A glutamate on the target's first helix sat between hydrophobic and acidic patches, hydrogen-bonded to serines of the starting design. The target was a GSKIP domain-containing protein from Ceratobasidiaceae, possibly just one domain of it, and the binder was a 77-residue minibinder. Every structure and every effect on binding described here was computed, not measured.

Target sequence: MDPPSLENELVLSLKELSYGVKSSQVLTNGPLAGSKGAPPMATIVMPDDVGITVQVSEKGWQVCDPISHVAAPRRFETLDDLLTEYNAEYAKQRQDALMQKLLAVAAEREPIE

Starting binder: MSEISKEELIEEIFEQARKKILENLPPELAEIIEKMPPEEAQKIYLFYLIGGSLESLQFYIRRYSKKKAEERAKKRQ

A model of the two together, with the target as the first chain:
């Protein structure tokens, strides 16, 4: 298996969290920009239609300004943590997903009358 | 008797997630999880439970390990 890459982490994270967002798009900041080492970035449309721009680096996930792409200083360990903090509707959908897991396990363990 | 509390059910779910994660990760990453503070490890289990993949977990765990290795190197220097 190839070593992990930040681009792969971005794409995989967007796919895995699609249940809680309306859409996402990877931003192309490739070699045409003239500066090197730009972290992989994406825009995400949240369930309440709010847009958020994010990046991933070796030090974690950050929200970025949608125009300047300057990263806010707060870092998150996963995109899930970032979206949970920045969007209440995403946090609600995340909580609902966890609750459904608990209810499904509970249904497997209760006797049927 | 069916007296499993909500806390016991949650603990069982986390234990099953932990087992699946440790069985399917490379041993060096599994060891890192085993050495994490319990609060950090629980975040990993929650992420997996809501649908996070083992591949995504490997990105996080490798970043965590690199950060800890850098912290140890700075202390020695």
């Amino acid at each position: 298996m190839d070593p992990p890459s930040l681009e792969n982490e971005l794409v995989l994270s967007l796919k895995e969290l699609s249940y809680g967002v309306k859409s996402s798009q990877v931003l192309t900041n490739g070699p045409l920009a003239g500066s090197k080492g730009a972290p992989p970035m994406a825009t995400i449309v949240m369930p309440d239609d709010v847009g958020i721009t994010v990046q991933v680096s070796e030090k974690g996930w950050q929200v970025c300004d949608p125009i300047s792409h300057v990263a806010a200083p707060r870092r998150f360990e996963t995109l899930d943590d970032l979206l949970t903090e920045y969007n209440a509707e995403y946090a609600k959908q995340r909580q609902d997903a966890l609750m459904q897991k608990l209810l499904a396990v509970a249904a497997e363990r209760e006797p049927i009358e | 008797m069916s007296e499993i509390s909500k806390e016991e059910l949650i603990e069982e779910i986390f234990e099953q997630a932990r087992k699946k994660i440790l069985e399917n990760l490379p041993p060096e990453l599994a060891e890192i999880i085993e050495k994490m503070p319990p609060e950090e490890a629980q975040k990993i289990y929650l992420f997996y439970l809501i649908g996070g993949s083992l591949e995504s977990l490997q990105f996080y765990i490798r970043r965590y390990s690199k950060k800890k290795a850098e912290e140890r190197a700075k202390k020695r220097q």

That glutamate was E16. The binder's helix 1 lay along the target's L102 to R109, helix 3 covered L98 and D80, and helix 4 ran past L12, E9 and E77. Below, swapped residues always belong to the binder and their partners to the target.

## Variant 1: positions 13, 16 and 56

With I13->M, Q16->R and S56->T, the design was predicted to bind better. The longer, flexible methionine kept the target's L102 and V105 and also reached K101. Glutamine had only grazed R109, whereas arginine lay against V105 and formed a salt bridge with E108. Threonine preserved the hydrogen bond to the target's E16. The added reach on helix 1 plausibly helped, and this became the current lead.

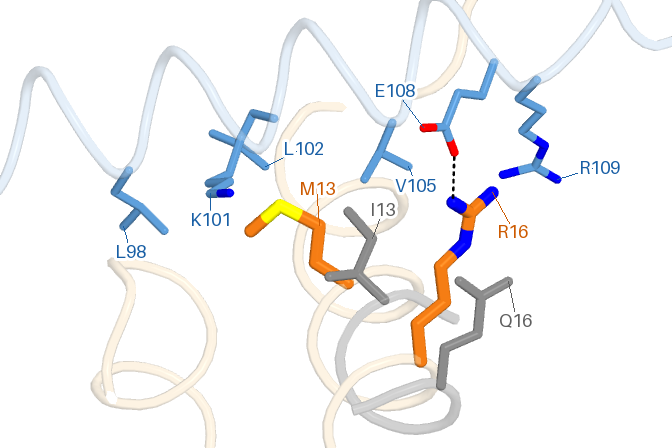
I13->M and Q16->R beside the target's K101, L102, V105 and E108, with old side chains gray, new ones orange and target residues blue. In every panel, a dashed line is a polar contact in that particular model; some don't hold up in repeat predictions, and the text doesn't count them.

## Variant 2: positions 4 and 13

I4->P and M13->L left predicted binding essentially unchanged. Proline still met the target's R109, and leucine covered K101, L102 and V105 as methionine had, so both looked tolerable here. The current lead was kept.

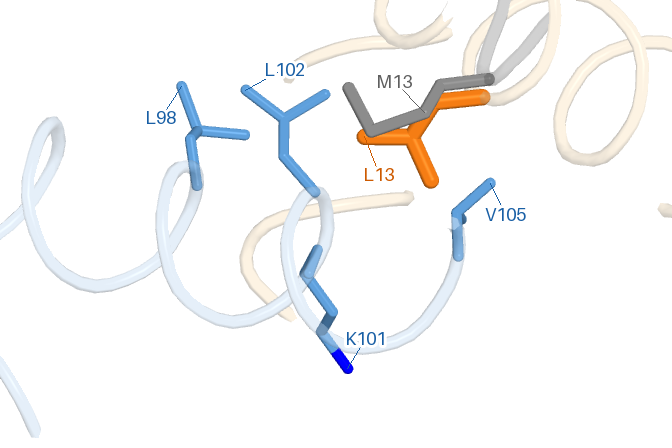
M13->L near the target's L98, K101, L102 and V105.

## Variant 3: positions 52 and 67

Computed binding went up sharply with G52->M and K67->R. The loop glycine had scarcely touched the target's E16, while methionine supplied a side chain that rested on T78, probably burying more surface. Arginine retained lysine's salt bridge to E77. The binder's F47 also shifted from D80 to T78 and D81, and its M13 reached L98. Both swaps entered the current lead, their shares of the gain unresolved.

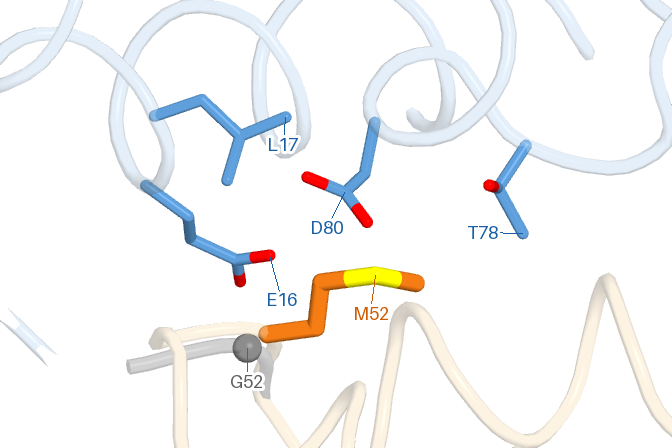
G52->M among the target's E16, L17, T78 and D80.

## Variant 4: positions 4, 49 and 50

The combination of I4->P, L49->V and I50->L ranked far worse. Proline lost the target's R109 this time, and the shorter valine traded L98 for K101. Leucine at 50 kept R94 and L98 and added A97, but gave up D80 and a backbone hydrogen bond to Y19. Since I4->P had been tolerated earlier, suspicion fell on helix 3.

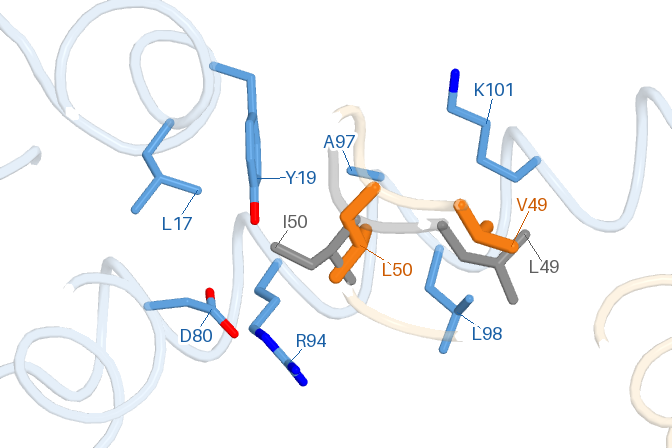
I50->L and L49->V with the target's Y19, D80, R94, A97, L98 and K101.

## Variant 5: positions 47 and 50

Predicted binding was reduced by F47->K and I50->L. The phenylalanine had rested against the target's T78 and D81; lysine hydrogen-bonded to T78 and paired with D80 and D81, but brought its charge close to R94. Leucine again lost Y19 and D80. The new salt bridges apparently could not offset the losses, which included helix 1 contacts with V105.

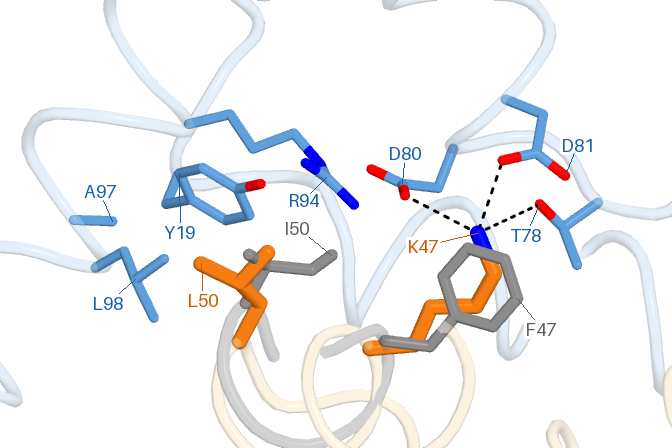
I50->L and F47->K near the target's Y19, T78, D80, D81 and R94.

## Variant 6: positions 46, 56 and 63

L46->I, T56->R and R63->K were together predicted to destabilize the complex severely. Isoleucine kept the target's L98 but lost R94, while arginine at 56 gained salt bridges to E9 and E16. The clearest loss came at 63. Arginine there had paired with E9, hydrogen-bonded to the E58 backbone and lain against G60, whereas lysine merely brushed E77. A guanidinium group can bridge several acceptors, which lysine's shorter side chain probably could not match.

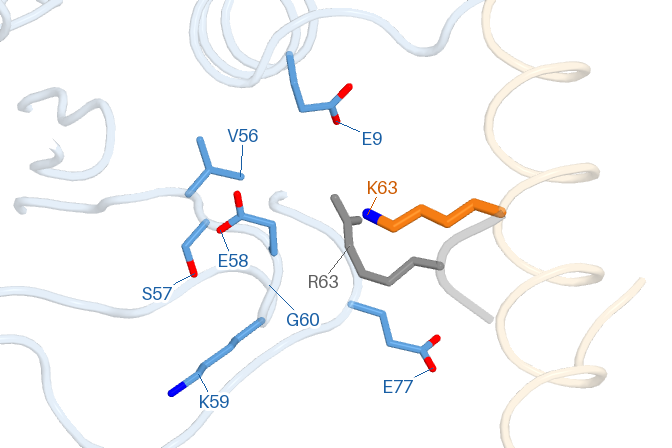
R63->K facing the target's E9, E58, G60 and E77.

## Variant 7: positions 13, 50 and 54

A variant carrying M13->L, I50->L and L54->I was predicted to bind much worse. Leucine at 13 fell short of the target's L98, and position 54 made no lasting contact either way. Leucine at 50 once more lost Y19 and D80. That recurring loss suggested that isoleucine's branching suited this spot, although the swap was never tested alone.

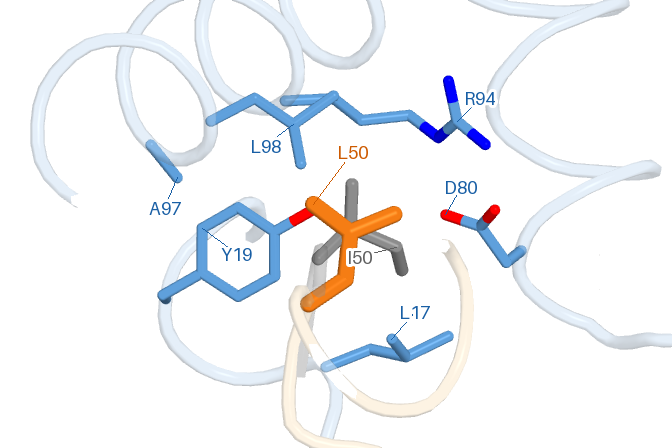
I50->L amid the target's Y19, D80, R94 and L98.

## Variant 8: positions 4, 9 and 59

Computed binding dropped steeply with I4->V, L9->F and F59->A. Valine let go of the target's R109. Phenylalanine at 9 added L102 to A106, but its bulk may have disturbed helix 1, since the binder's I10 and E12 lost contacts. At 59, the ring had covered the target's P4, S5 and E9, and alanine reached only E9.

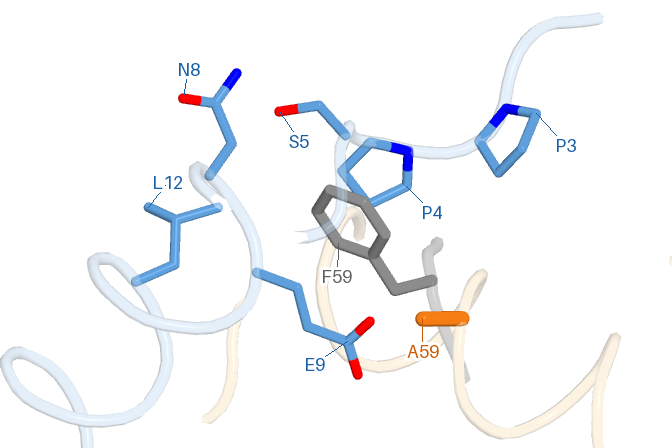
F59->A opposite the target's P4, S5 and E9.

## Variant 9: positions 9, 60 and 67

L9->S, Y60->L and R67->M ranked far worse, and the binder could no longer be placed reliably. In the current lead, L9 touched the target's A106, Y60 lay over E77 and T78 with a hydrogen bond to E77, and R67 paired with E77. Removing a hydrophobic contact and both polar links to E77 may have been too much, but the new contacts could not be read.

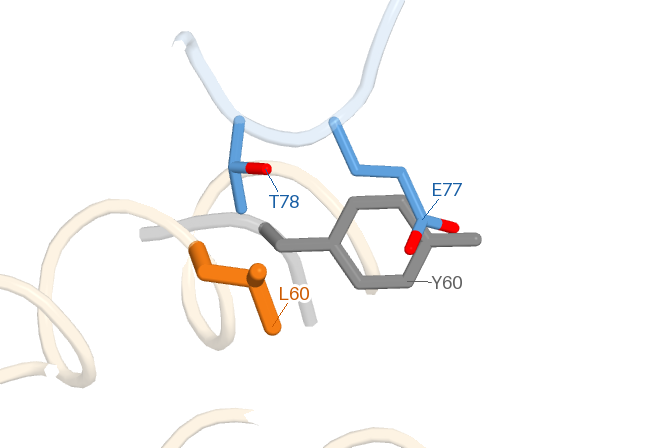
Y60->L by the target's E77 and T78.

## Variant 10: positions 13 and 47

M13->I and F47->R greatly reduced predicted binding. Isoleucine kept the target's L102 and V105 but lost L98 and K101, consistent with reach mattering at 13. Arginine stayed on T78 and formed a salt bridge with D81, while the binder's I50 lost its hydrogen bond to Y19. Again, a positive charge at 47 brought no net benefit.

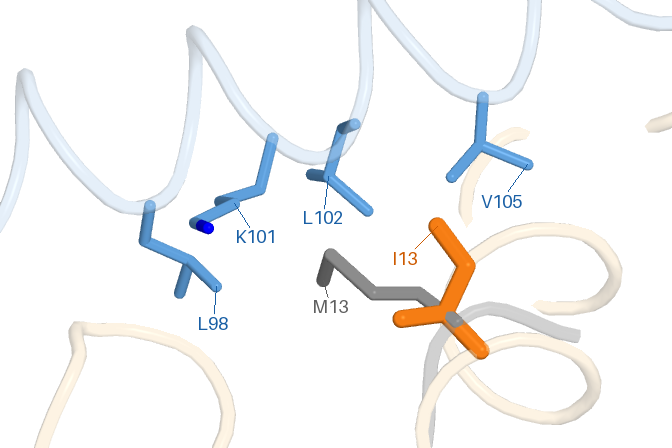
M13->I against the target's L98, K101, L102 and V105.

## Variant 11: positions 46, 49 and 55

L46->F, L49->Y and E55->Y were predicted to stabilize the complex. Phenylalanine kept the target's L98 but lost R94, and tyrosine at 49 moved from L98 to K101. At 55, glutamate had touched only L12; tyrosine spread across P4, N8 and L12 and hydrogen-bonded to N8 and the S5 backbone. Its broad ring and hydroxyl seemed the likeliest source of the gain, though the binder's K43 also picked up D81. This became the current lead, despite losing the hydrogen bonds from binder I50 and Y60.

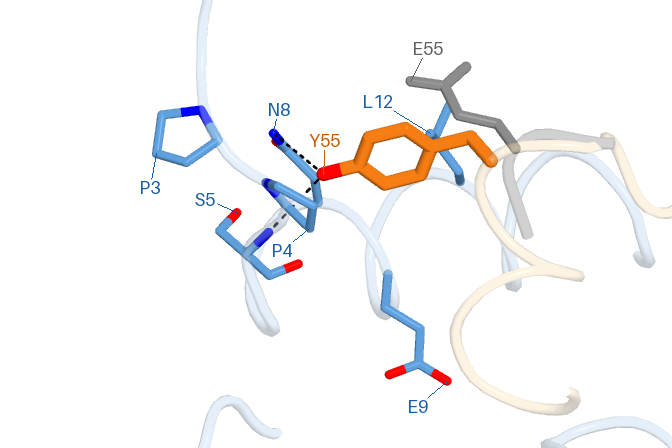
E55->Y alongside the target's P4, S5, N8 and L12.

## Variant 12: positions 55 and 59

With Y55->E and F59->I, the design was predicted to bind worse. Glutamate held the target's P4, L12 and the hydrogen bond to N8, but lost the bond to S5 and the ring's contact with N8. Isoleucine kept P4 and E9 while losing S5 and L6. The target's N-terminal stretch seemed to prefer broad aromatic cover.

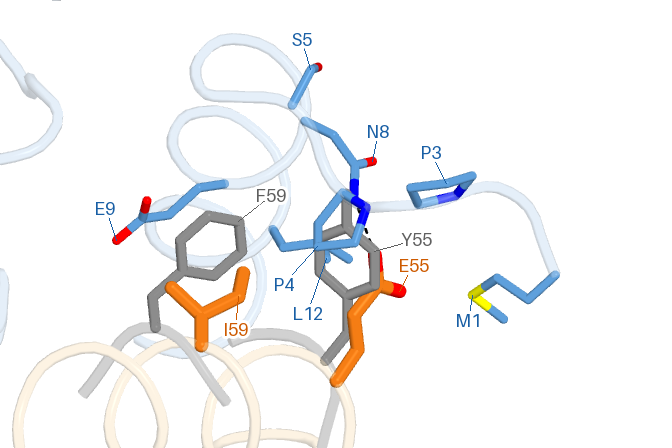
Y55->E and F59->I near the target's P4, S5, N8, E9 and L12.

## Variant 13: positions 49, 60 and 66

Computed binding fell heavily with Y49->K, Y60->L and K66->E, leaving no trustworthy arrangement of the complex. The tyrosines had rested on the target's K101 and on E77 and T78, and K66 had skimmed E58. Like charges near K101 and E58 could have contributed. So could Y60->L, which had also accompanied the earlier loss of a reliable placement.

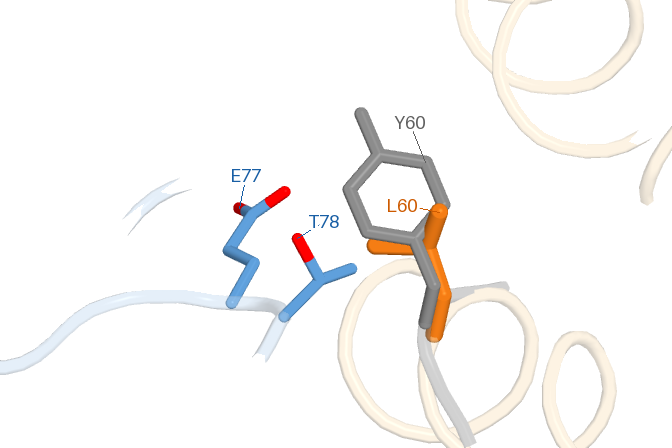
Y60->L next to the target's E77 and T78.

## Variant 14: positions 2, 43 and 51

S2->M, K43->F and G51->H ranked far worse, with the binder's position again uncertain. S2 and G51 had made only glancing contact with the target's E110 and E16, while K43 had paired with D81. Phenylalanine could not keep that salt bridge, and histidine may have crowded a turn that needed glycine, but no dependable contacts were available to settle it.

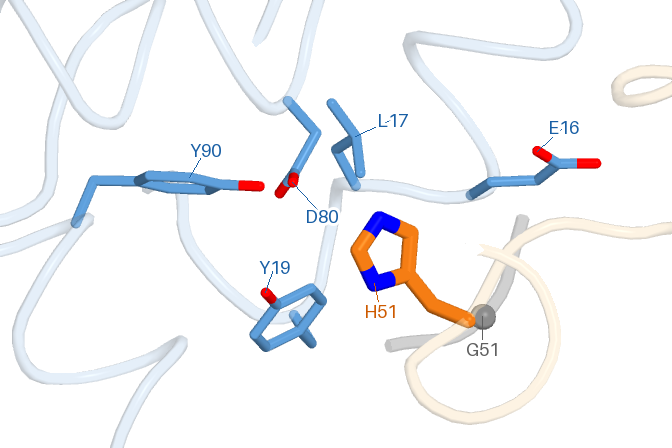
G51->H near the target's E16, L17, Y19 and D80.

## Variant 15: positions 55, 59 and 60

Predicted binding was strongly reduced by Y55->E, F59->L and Y60->K. Glutamate retained only the target's L12 and leucine only E9, so both had released P4 and S5. Lysine stayed on T78 and gained salt bridges with E77 and D81, although the binder's K43 lost its own to D81. The ion pairs seemed a poor exchange for the rings of helix 4.

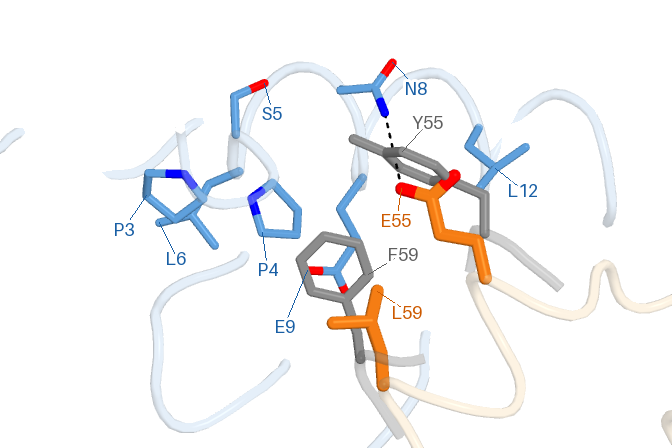
Y55->E and F59->L facing the target's P4, S5, L6, N8, E9 and L12.

## Variant 16: positions 47 and 67

The pair F47->L and R67->D was predicted to bind much worse. Phenylalanine had spanned the target's T78, D80 and D81, whereas leucine reached only D80. Aspartate turned the salt bridge with E77 into a close approach of negative charges, which probably compounded the lost packing.

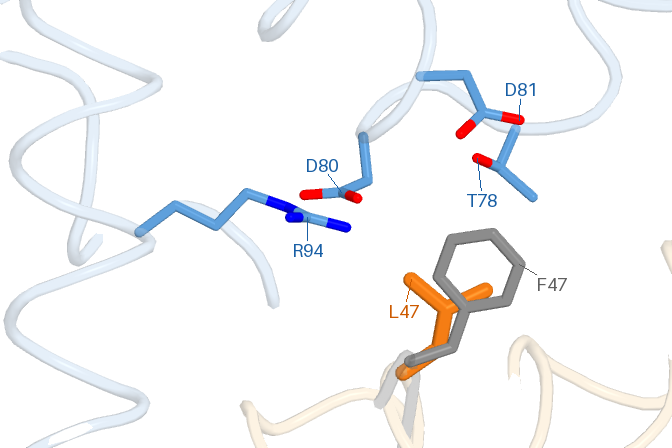
F47->L beside the target's T78, D80 and D81.

## Variant 17: positions 59 and 64

F59->I and Y64->D sent computed binding down sharply. Isoleucine again lost the target's S5 and L6. The tyrosine had hardly contacted E77, but aspartate placed a like charge beside it, suggesting that even a peripheral position could carry an electrostatic cost.

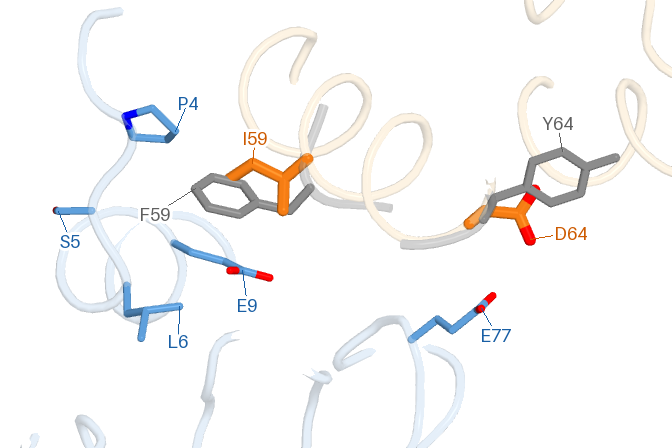
F59->I and Y64->D with the target's P4, S5, L6, E9 and E77.

## Variant 18: positions 12, 47 and 49

E12->Y, F47->W and Y49->F were predicted to destabilize the complex substantially. Tyrosine at 12 still lay against the target's V105 and R109 but forfeited the salt bridge to R109. Tryptophan kept T78 and D80 and lost D81, as did the binder's K43. Phenylalanine at 49 added L98 and L102 to K101, yet that extra hydrophobic contact apparently did not compensate.

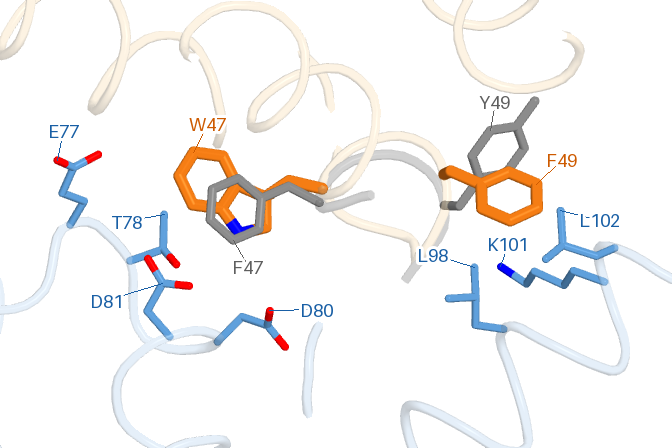
F47->W and Y49->F near the target's T78, D80, D81, L98, K101 and L102.

## The best design

Variant 11 was the best overall, ranking far better than the start with a confidently modelled interface. It carried I13->M, Q16->R, L46->F, L49->Y, G52->M, E55->Y, S56->T and K67->R.

Final binder: MSEISKEELIEEMFERARKKILENLPPELAEIIEKMPPEEAQKIYFFYYIGMSLYTLQFYIRRYSKRKAEERAKKRQ

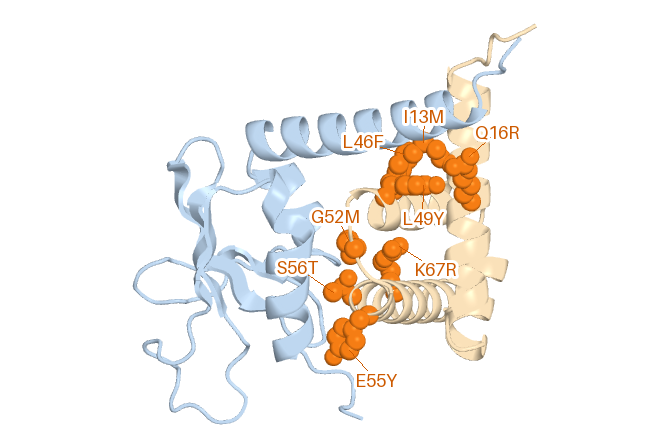
The final complex, with the target pale blue, the binder pale orange and side chains that differ from the start as orange spheres.

## What the target wanted

Because swaps came in groups, preferences at single positions remained inferences. Along the target's L98 to A106, the predictions favored hydrophobic cover from binder L9, M13, F46 and Y49, flanked by E12 and R16 pairing with the target's R109 and E108. In the middle, they favored binder I50 between Y19, D80 and L98, F47 and M52 on T78, and the hydroxyls of S53 and T56 at the target's E16.

On helix 4, the predictions favored aromatic rings, with binder Y55 and F59 over the target's N-terminal stretch and Y60 over E77 and T78. The target's acidic E9, E77 and D81 were best met by binder R63, R67 and K43, respectively.

They disfavored variants with acids near the target's E77, and those with leucine at binder position 50, lysine at 63, smaller side chains at 59, or any tested replacement for F47 or Y60. Extra salt bridges did not rescue predicted binding when close packing or an established polar network was lost alongside them.